Student: The target is a DUF3806 domain-containing protein from Gilvimarinus. Its site spans helices, strands and loops, mixing aromatic side chains with several arginines, and the starting design is a 67-residue minibinder.

Target: MKASIKWLTFIALVVCSSVQAQQNDNPDVVTISDLSWTDESFLSQQRARIDRLARENLGSQIRGDKSDLSTLQRIIDRELVKKDDTITQQALGVVLGDVMLKDEQELTWKVYEDKVGRSRALCAMSVEECLFPVTMLSRRMRVGLKPDVKKVYVEALELIAESLPKLPYGEVREYKAY

Starting binder: DELREILEALLRIIDALAEEVGIPAENPVVAALLALYFALEIIHDEQYFDPETADDSEDDKLRPSKQ

This is the structural model for those sequences.
């Protein structure tokens, strides 16, 4: 089996030809899909990042429930995340999204992709509507705000609730940050 | 834009390489490419928000690349 150089050249040519022949220019397509292994790796790393921050600085841990909202607020208020540390600012949003996911059963983590890019979102697939929690805190923090985590949480869930399937008997969804 | 195309190409390379190795999460080349991908993705996700409406809750339903 000493033809490996010719095989590598052949494989490279086939890959190049396939890529050139399959340029996908679909500017109006929106795709919502399951998380890939790379997306799960990203979310896992971001969760661990915030859990470590909380354990090392606050004597707390990330629990995946509403108690995390207060923990996130303390992290922000004590300026434990540097202003140029965008990756950690987004990690706060991942933890925020996990709390939302537990409190609204219609939501699940998905990949949202269109012509401008690929993002991780919490989507209600019955209506194909999404929230984008990964950047909810970071986009506020970038401009020098200390966001009110509980307010962001409630307002975001109330926003998407307008699009969710109606509950039986005219019930209205209510979200509490405590 | 060009950053979106770079991200798409990089993810395809990472996925292809991950299928060729035994444990992708422990492979140092895969890990380096993932670190680059995440760094570029974070820049891409943050560049499209309007700083003047940063505290506007309506933007929480907008994907990162919208204003």

How should I read the results?

Tutor: The structures and binding effects are all computed, and only experiments could confirm them. Each step changes the current lead, the best design so far, and is compared with it.

Student: What does Pro24Ile do, in the loop after the binder's first helix?

Tutor: It scores below the starting design. Pro24 rests against the target's Trp37, and with isoleucine the binder cannot be placed reliably. Proline's ring restricts the backbone, so it may hold this loop in shape beside the tryptophan.

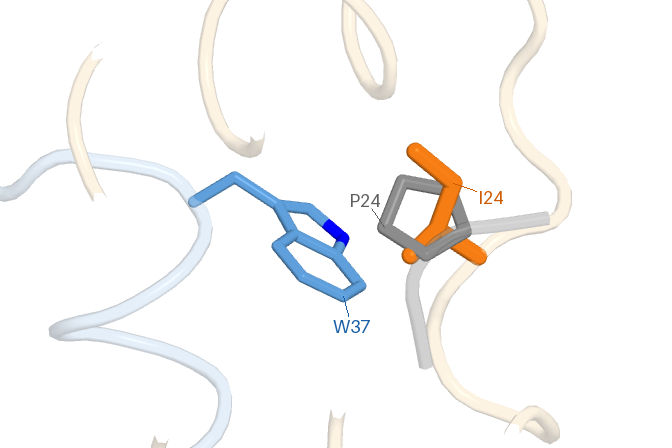
Pro24Ile beside target Trp37, with the old side chain gray, the new one orange and the target blue. The close-ups each come from a single predicted structure, whose polar contacts are dashed; the discussion ignores those that don't recur across predictions.

Student: And Asp60Arg, in the third helix?

Tutor: That scores far below the current lead. Asp60 forms salt bridges with the target's Arg139 and Arg140, touches Met136 and shares a backbone hydrogen bond with Phe132. The variant's position is uncertain, but a positive charge would probably be repelled by those arginines.

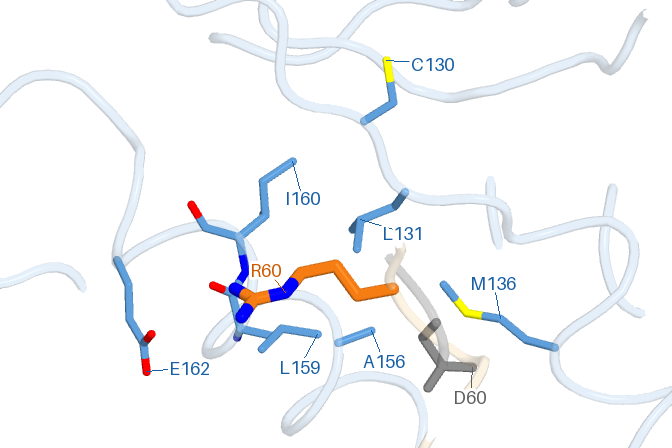
Asp60Arg laid onto the earlier design's pose, near target Leu131, Met136, Ala156 and Leu159.

Student: What about Asp60Glu, which keeps the charge?

Tutor: It also scores below the lead, though less severely. No dependable complex emerges. Glutamate reaches one carbon farther, which suggests that the placement of the carboxylate matters along with its charge.

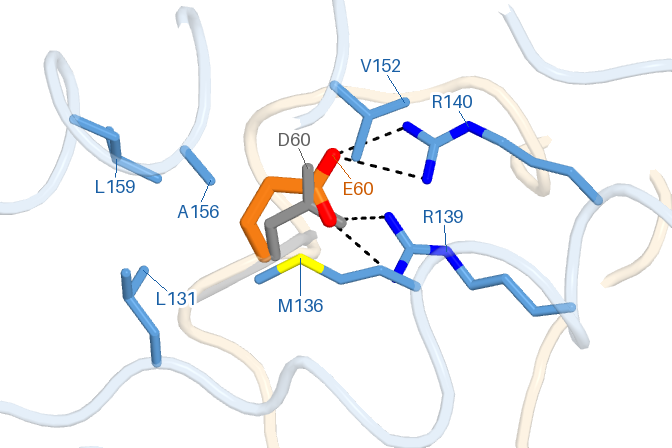
Asp60Glu among target Met136, Arg139 and Arg140.

Student: Next door, how does Lys61Val fare?

Tutor: It scores about level with the lead and is not kept. Lys61 makes a salt bridge to the target's Glu129, hydrogen-bonds to Ser163 and lies against Leu159. Valine meets target Leu131 instead, while hydrogen bonds appear from binder Ser57 to target Glu155 and from the binder's Ile42 backbone to target Gln90. The gains may offset the losses.

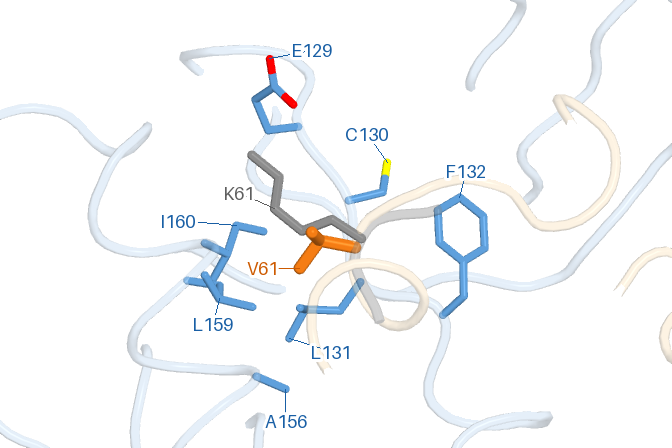
Lys61Val near target Glu129, Leu131 and Leu159.

Student: What happens with Phe38Ile, in the second helix?

Tutor: The variant scores below the lead. Phe38 sits against the target's Phe42, and isoleucine leaves the binding arrangement unresolved. Although still hydrophobic, it probably lacks the reach and flat face that suit an aromatic partner.

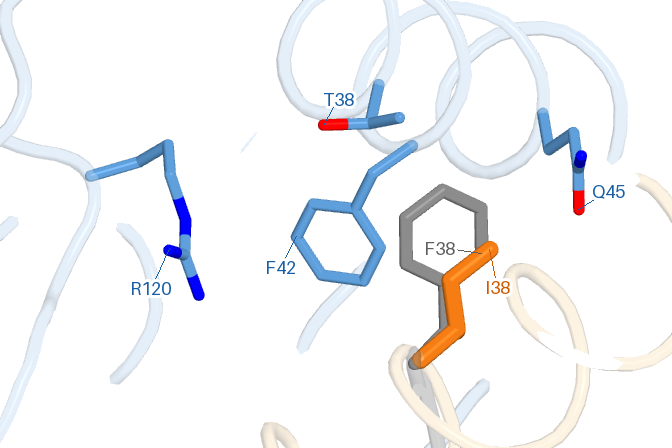
Phe38Ile with target Thr38, Phe42, Gln45 and Arg120.

Student: And Asp56Tyr, in the loop before the third helix?

Tutor: It scores far below the lead. Asp56 hydrogen-bonds to target Arg139 through its backbone, which tyrosine could also do in principle, and there is no trustworthy new structure to inspect. Perhaps aspartate supports the loop's shape or suits the positive surroundings.

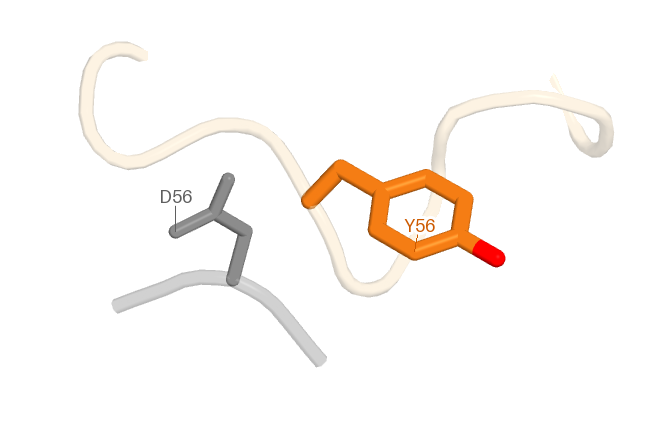
Asp56Tyr, with no target residue close enough to be drawn.

Student: Back in the second helix, what does Ile42Tyr give?

Tutor: A design that scores below the lead. Ile42 nestles against the target's Thr86, Ile87 and Gln90. Where the tyrosine variant sits is unclear, but its larger ring and polar tip may fit that patch poorly.

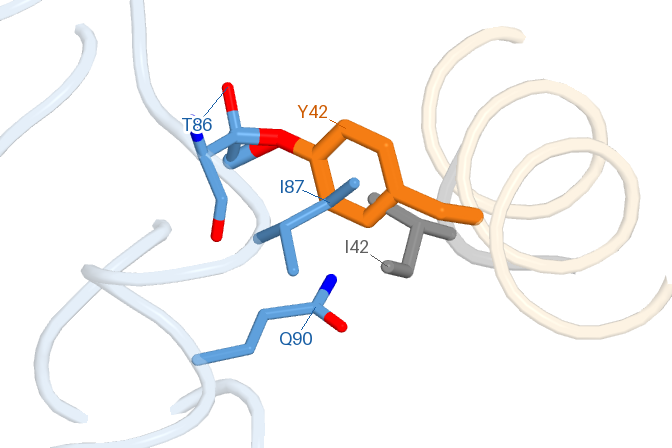
Ile42Tyr beside target Thr86, Ile87 and Gln90.

Student: How about Asp15Ile, in the first helix?

Tutor: This scores below the lead too. Asp15 only grazes the target's Trp37 and Thr38, whereas isoleucine presses against both. However, binder Arg4 loses its packing with target Val116 and Gly117, and binder Arg12 approaches the like-charged target Arg118. Those costs may outweigh the added contact.

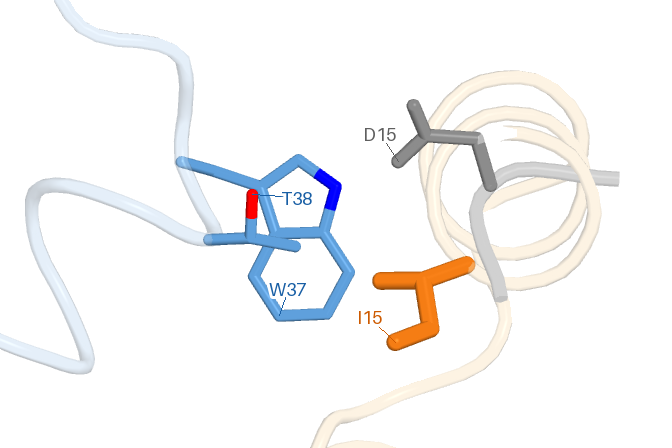
Asp15Ile beside target Trp37 and Thr38.

Student: And a small polar residue there, Asp15Ser?

Tutor: Serine scores far below the lead, with no well-defined placement on the target. Aspartate's slight contacts do not explain so large a drop. Both replacements remove a negative charge, which may be part of the cause.

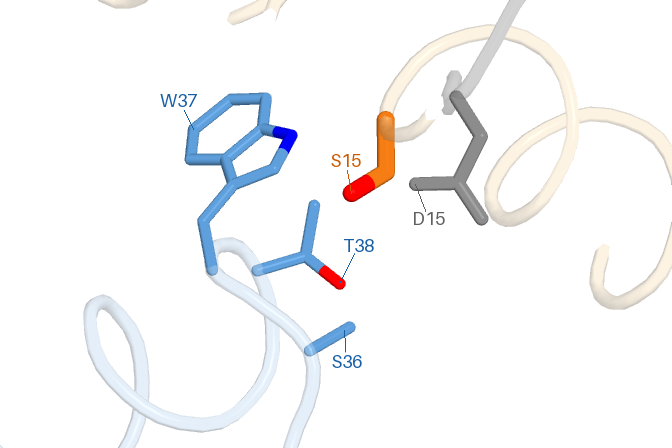
Asp15Ser near target Ser36, Trp37 and Thr38.

Student: What does Pro51Ile do, in the loop after the second helix?

Tutor: It scores below the lead. Pro51 merely brushes target Val143, and the variant's contacts are too uncertain to read. The proline may matter more for shaping the loop than for touching the target.

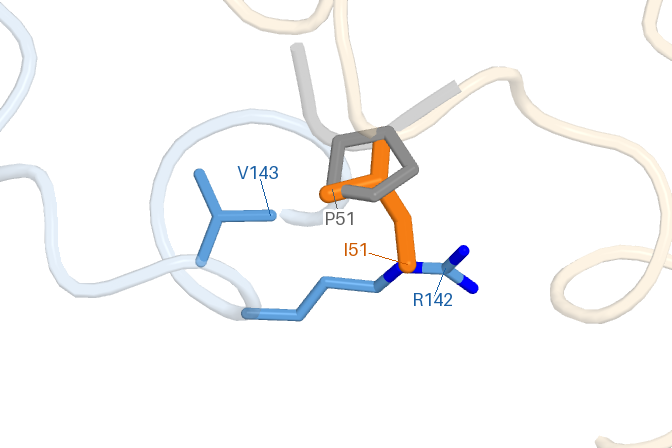
Pro51Ile near target Arg142 and Val143.

Student: Returning to the third helix, what about Asp60Phe?

Tutor: Phenylalanine scores far below the lead and yields no convincing complex. It cannot replace aspartate's salt bridges to target Arg139 and Arg140. Together with arginine and glutamate, it suggests that losing the negative charge costs most, while lengthening the side chain costs less.

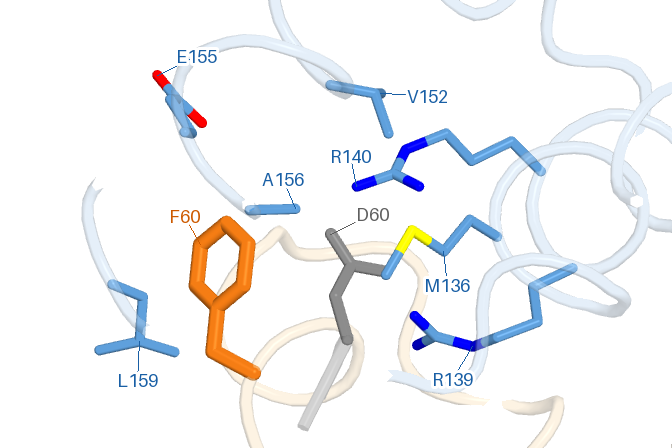
Asp60Phe among target Met136, Arg139, Arg140 and Val152.

Student: How does Arg63Pro fare, in the binder's tail?

Tutor: It scores far above the starting design and becomes the current lead. Arg63 has a salt bridge to target Asp114 and a hydrogen bond to the Gly117 backbone. Proline gives these up but stays against the target's Tyr112 and Phe132. Elsewhere, binder Arg4 gains a salt bridge to target Glu113 and a hydrogen bond to the Asp114 backbone, and binder Asp15 bonds to target Thr38, although binder Ile42 and Glu46 lose touch with target Gln90. Proline plausibly stiffens the tail while presenting a nonpolar ring to the aromatic patch.

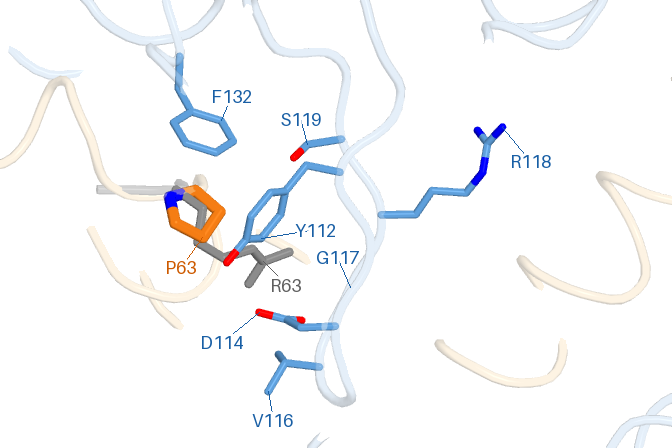
Arg63Pro with target Tyr112, Asp114, Gly117 and Phe132.

Student: With Pro63 carried forward, what does Ala54Val do in the loop before the third helix?

Tutor: It scores far below the new lead. Valine keeps alanine's backbone hydrogen bond to target Arg139 and its contact with Val143, and adds packing against Arg139 and Arg140. The contacts do not explain the drop, though a branched side chain might strain the loop.

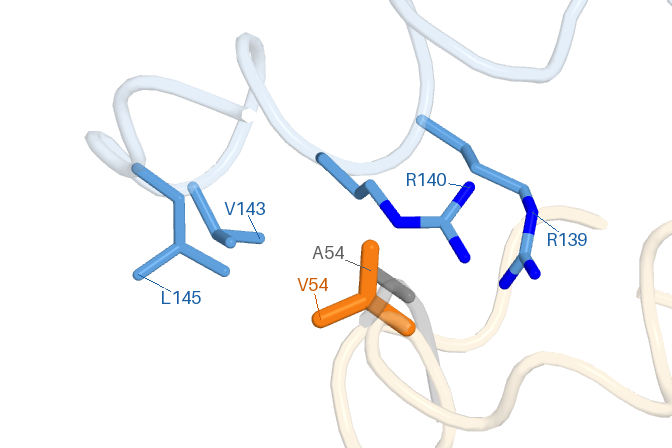
Ala54Val near target Arg139, Arg140, Val143 and Leu145.

Student: And Asp15Tyr, in the first helix?

Tutor: That step scores far below the lead. In the lead, Asp15 hydrogen-bonds to target Ser36 and Thr38, including the Thr38 backbone. Tyrosine bonds to both residues and reaches target Arg118, but loses the backbone bond. The binder shifts, and its Arg4 lets go of target Glu113, Asp114 and Val116. Since isoleucine and serine also fall short, a compact carboxylate seems best suited here.

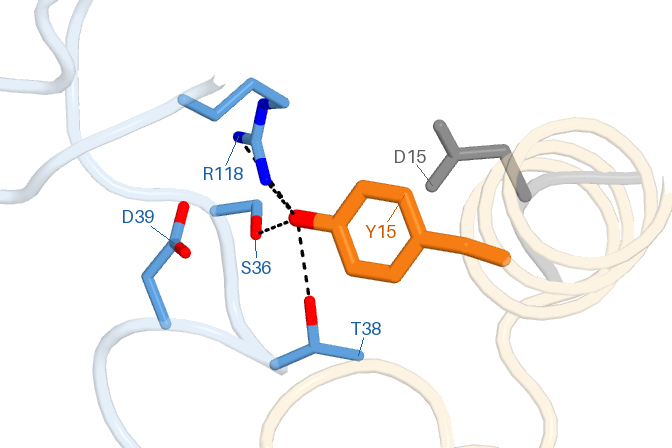
Asp15Tyr with the old binder laid onto the new pose, near target Ser36, Thr38, Asp39 and Arg118.

Student: What about Ile6Trp, earlier in that helix?

Tutor: It scores far below the lead. Ile6 touches target Val15, outside the main site, while tryptophan finds no lasting partner. Binder Arg4 loses its bonds to target Glu113 and Asp114, and binder Asp15 loses a hydrogen bond to target Thr38. The bulky ring may disturb how the helix is seated.

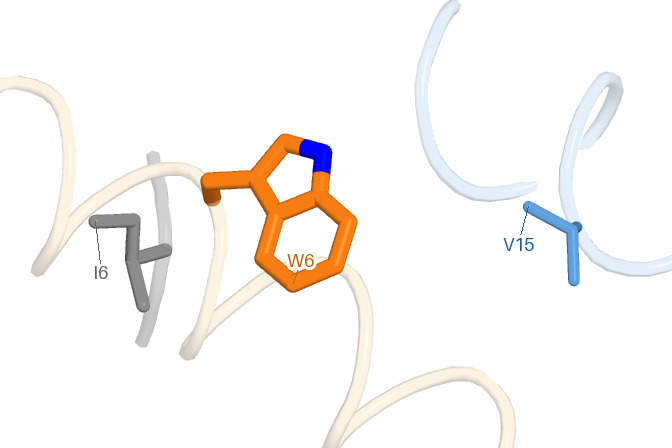
Ile6Trp with target Val15.

Student: And Ala18Gly, farther along the same helix?

Tutor: Glycine scores above the current lead and is kept. Ala18 leans on target Trp37, which glycine hardly reaches. Binder Leu34 also leaves Trp37, but binder Ile14 and Phe38 gain contact with target Thr38, and binder Ile42 regains target Gln90. Removing a methyl group may let the helices settle more favorably, despite glycine's usual cost to helix stability.

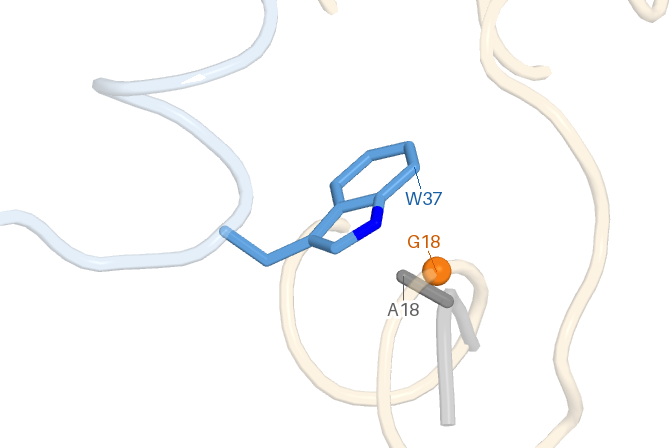
Ala18Gly beside target Trp37.

Student: Which design comes out best overall?

Tutor: The one carrying Ala18Gly/Arg63Pro. It scores far above the start, and its interface is predicted with confidence.

Final binder: DELREILEALLRIIDALGEEVGIPAENPVVAALLALYFALEIIHDEQYFDPETADDSEDDKLPPSKQ

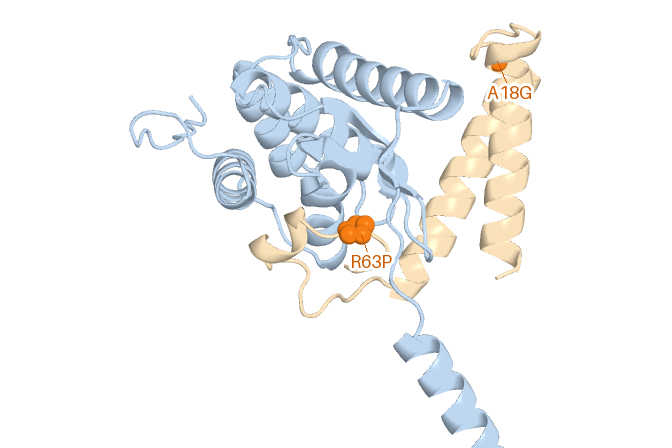
The final complex, with the target pale blue, the binder pale orange and Ala18Gly/Arg63Pro as orange spheres.

Student: So what does this target want from a binder?

Tutor: The predictions favor a short acidic side chain at binder position 60, facing target Arg139 and Arg140, and another at 15, beside target Ser36 and Thr38. They favor an aromatic ring at binder position 38 against target Phe42, isoleucine at 42 against target Thr86 and Ile87, proline at 63 against target Tyr112 and Phe132, and glycine at 18 next to target Trp37.

Modelled salt bridges also join binder Arg4, Glu41 and Glu46 to target Glu113, Arg120 and Arg142 respectively, though no step tests them directly. Binder position 61 accepts either lysine or valine.

Within the binder, the predictions favor keeping Pro24, Pro51, Ala54 and Asp56 in the loops, and avoiding tryptophan at 6 or the loss of aspartate at 15 or 60. Extra contact alone is a poor guide, since added packing at 15 and 54 comes with weaker predicted binding.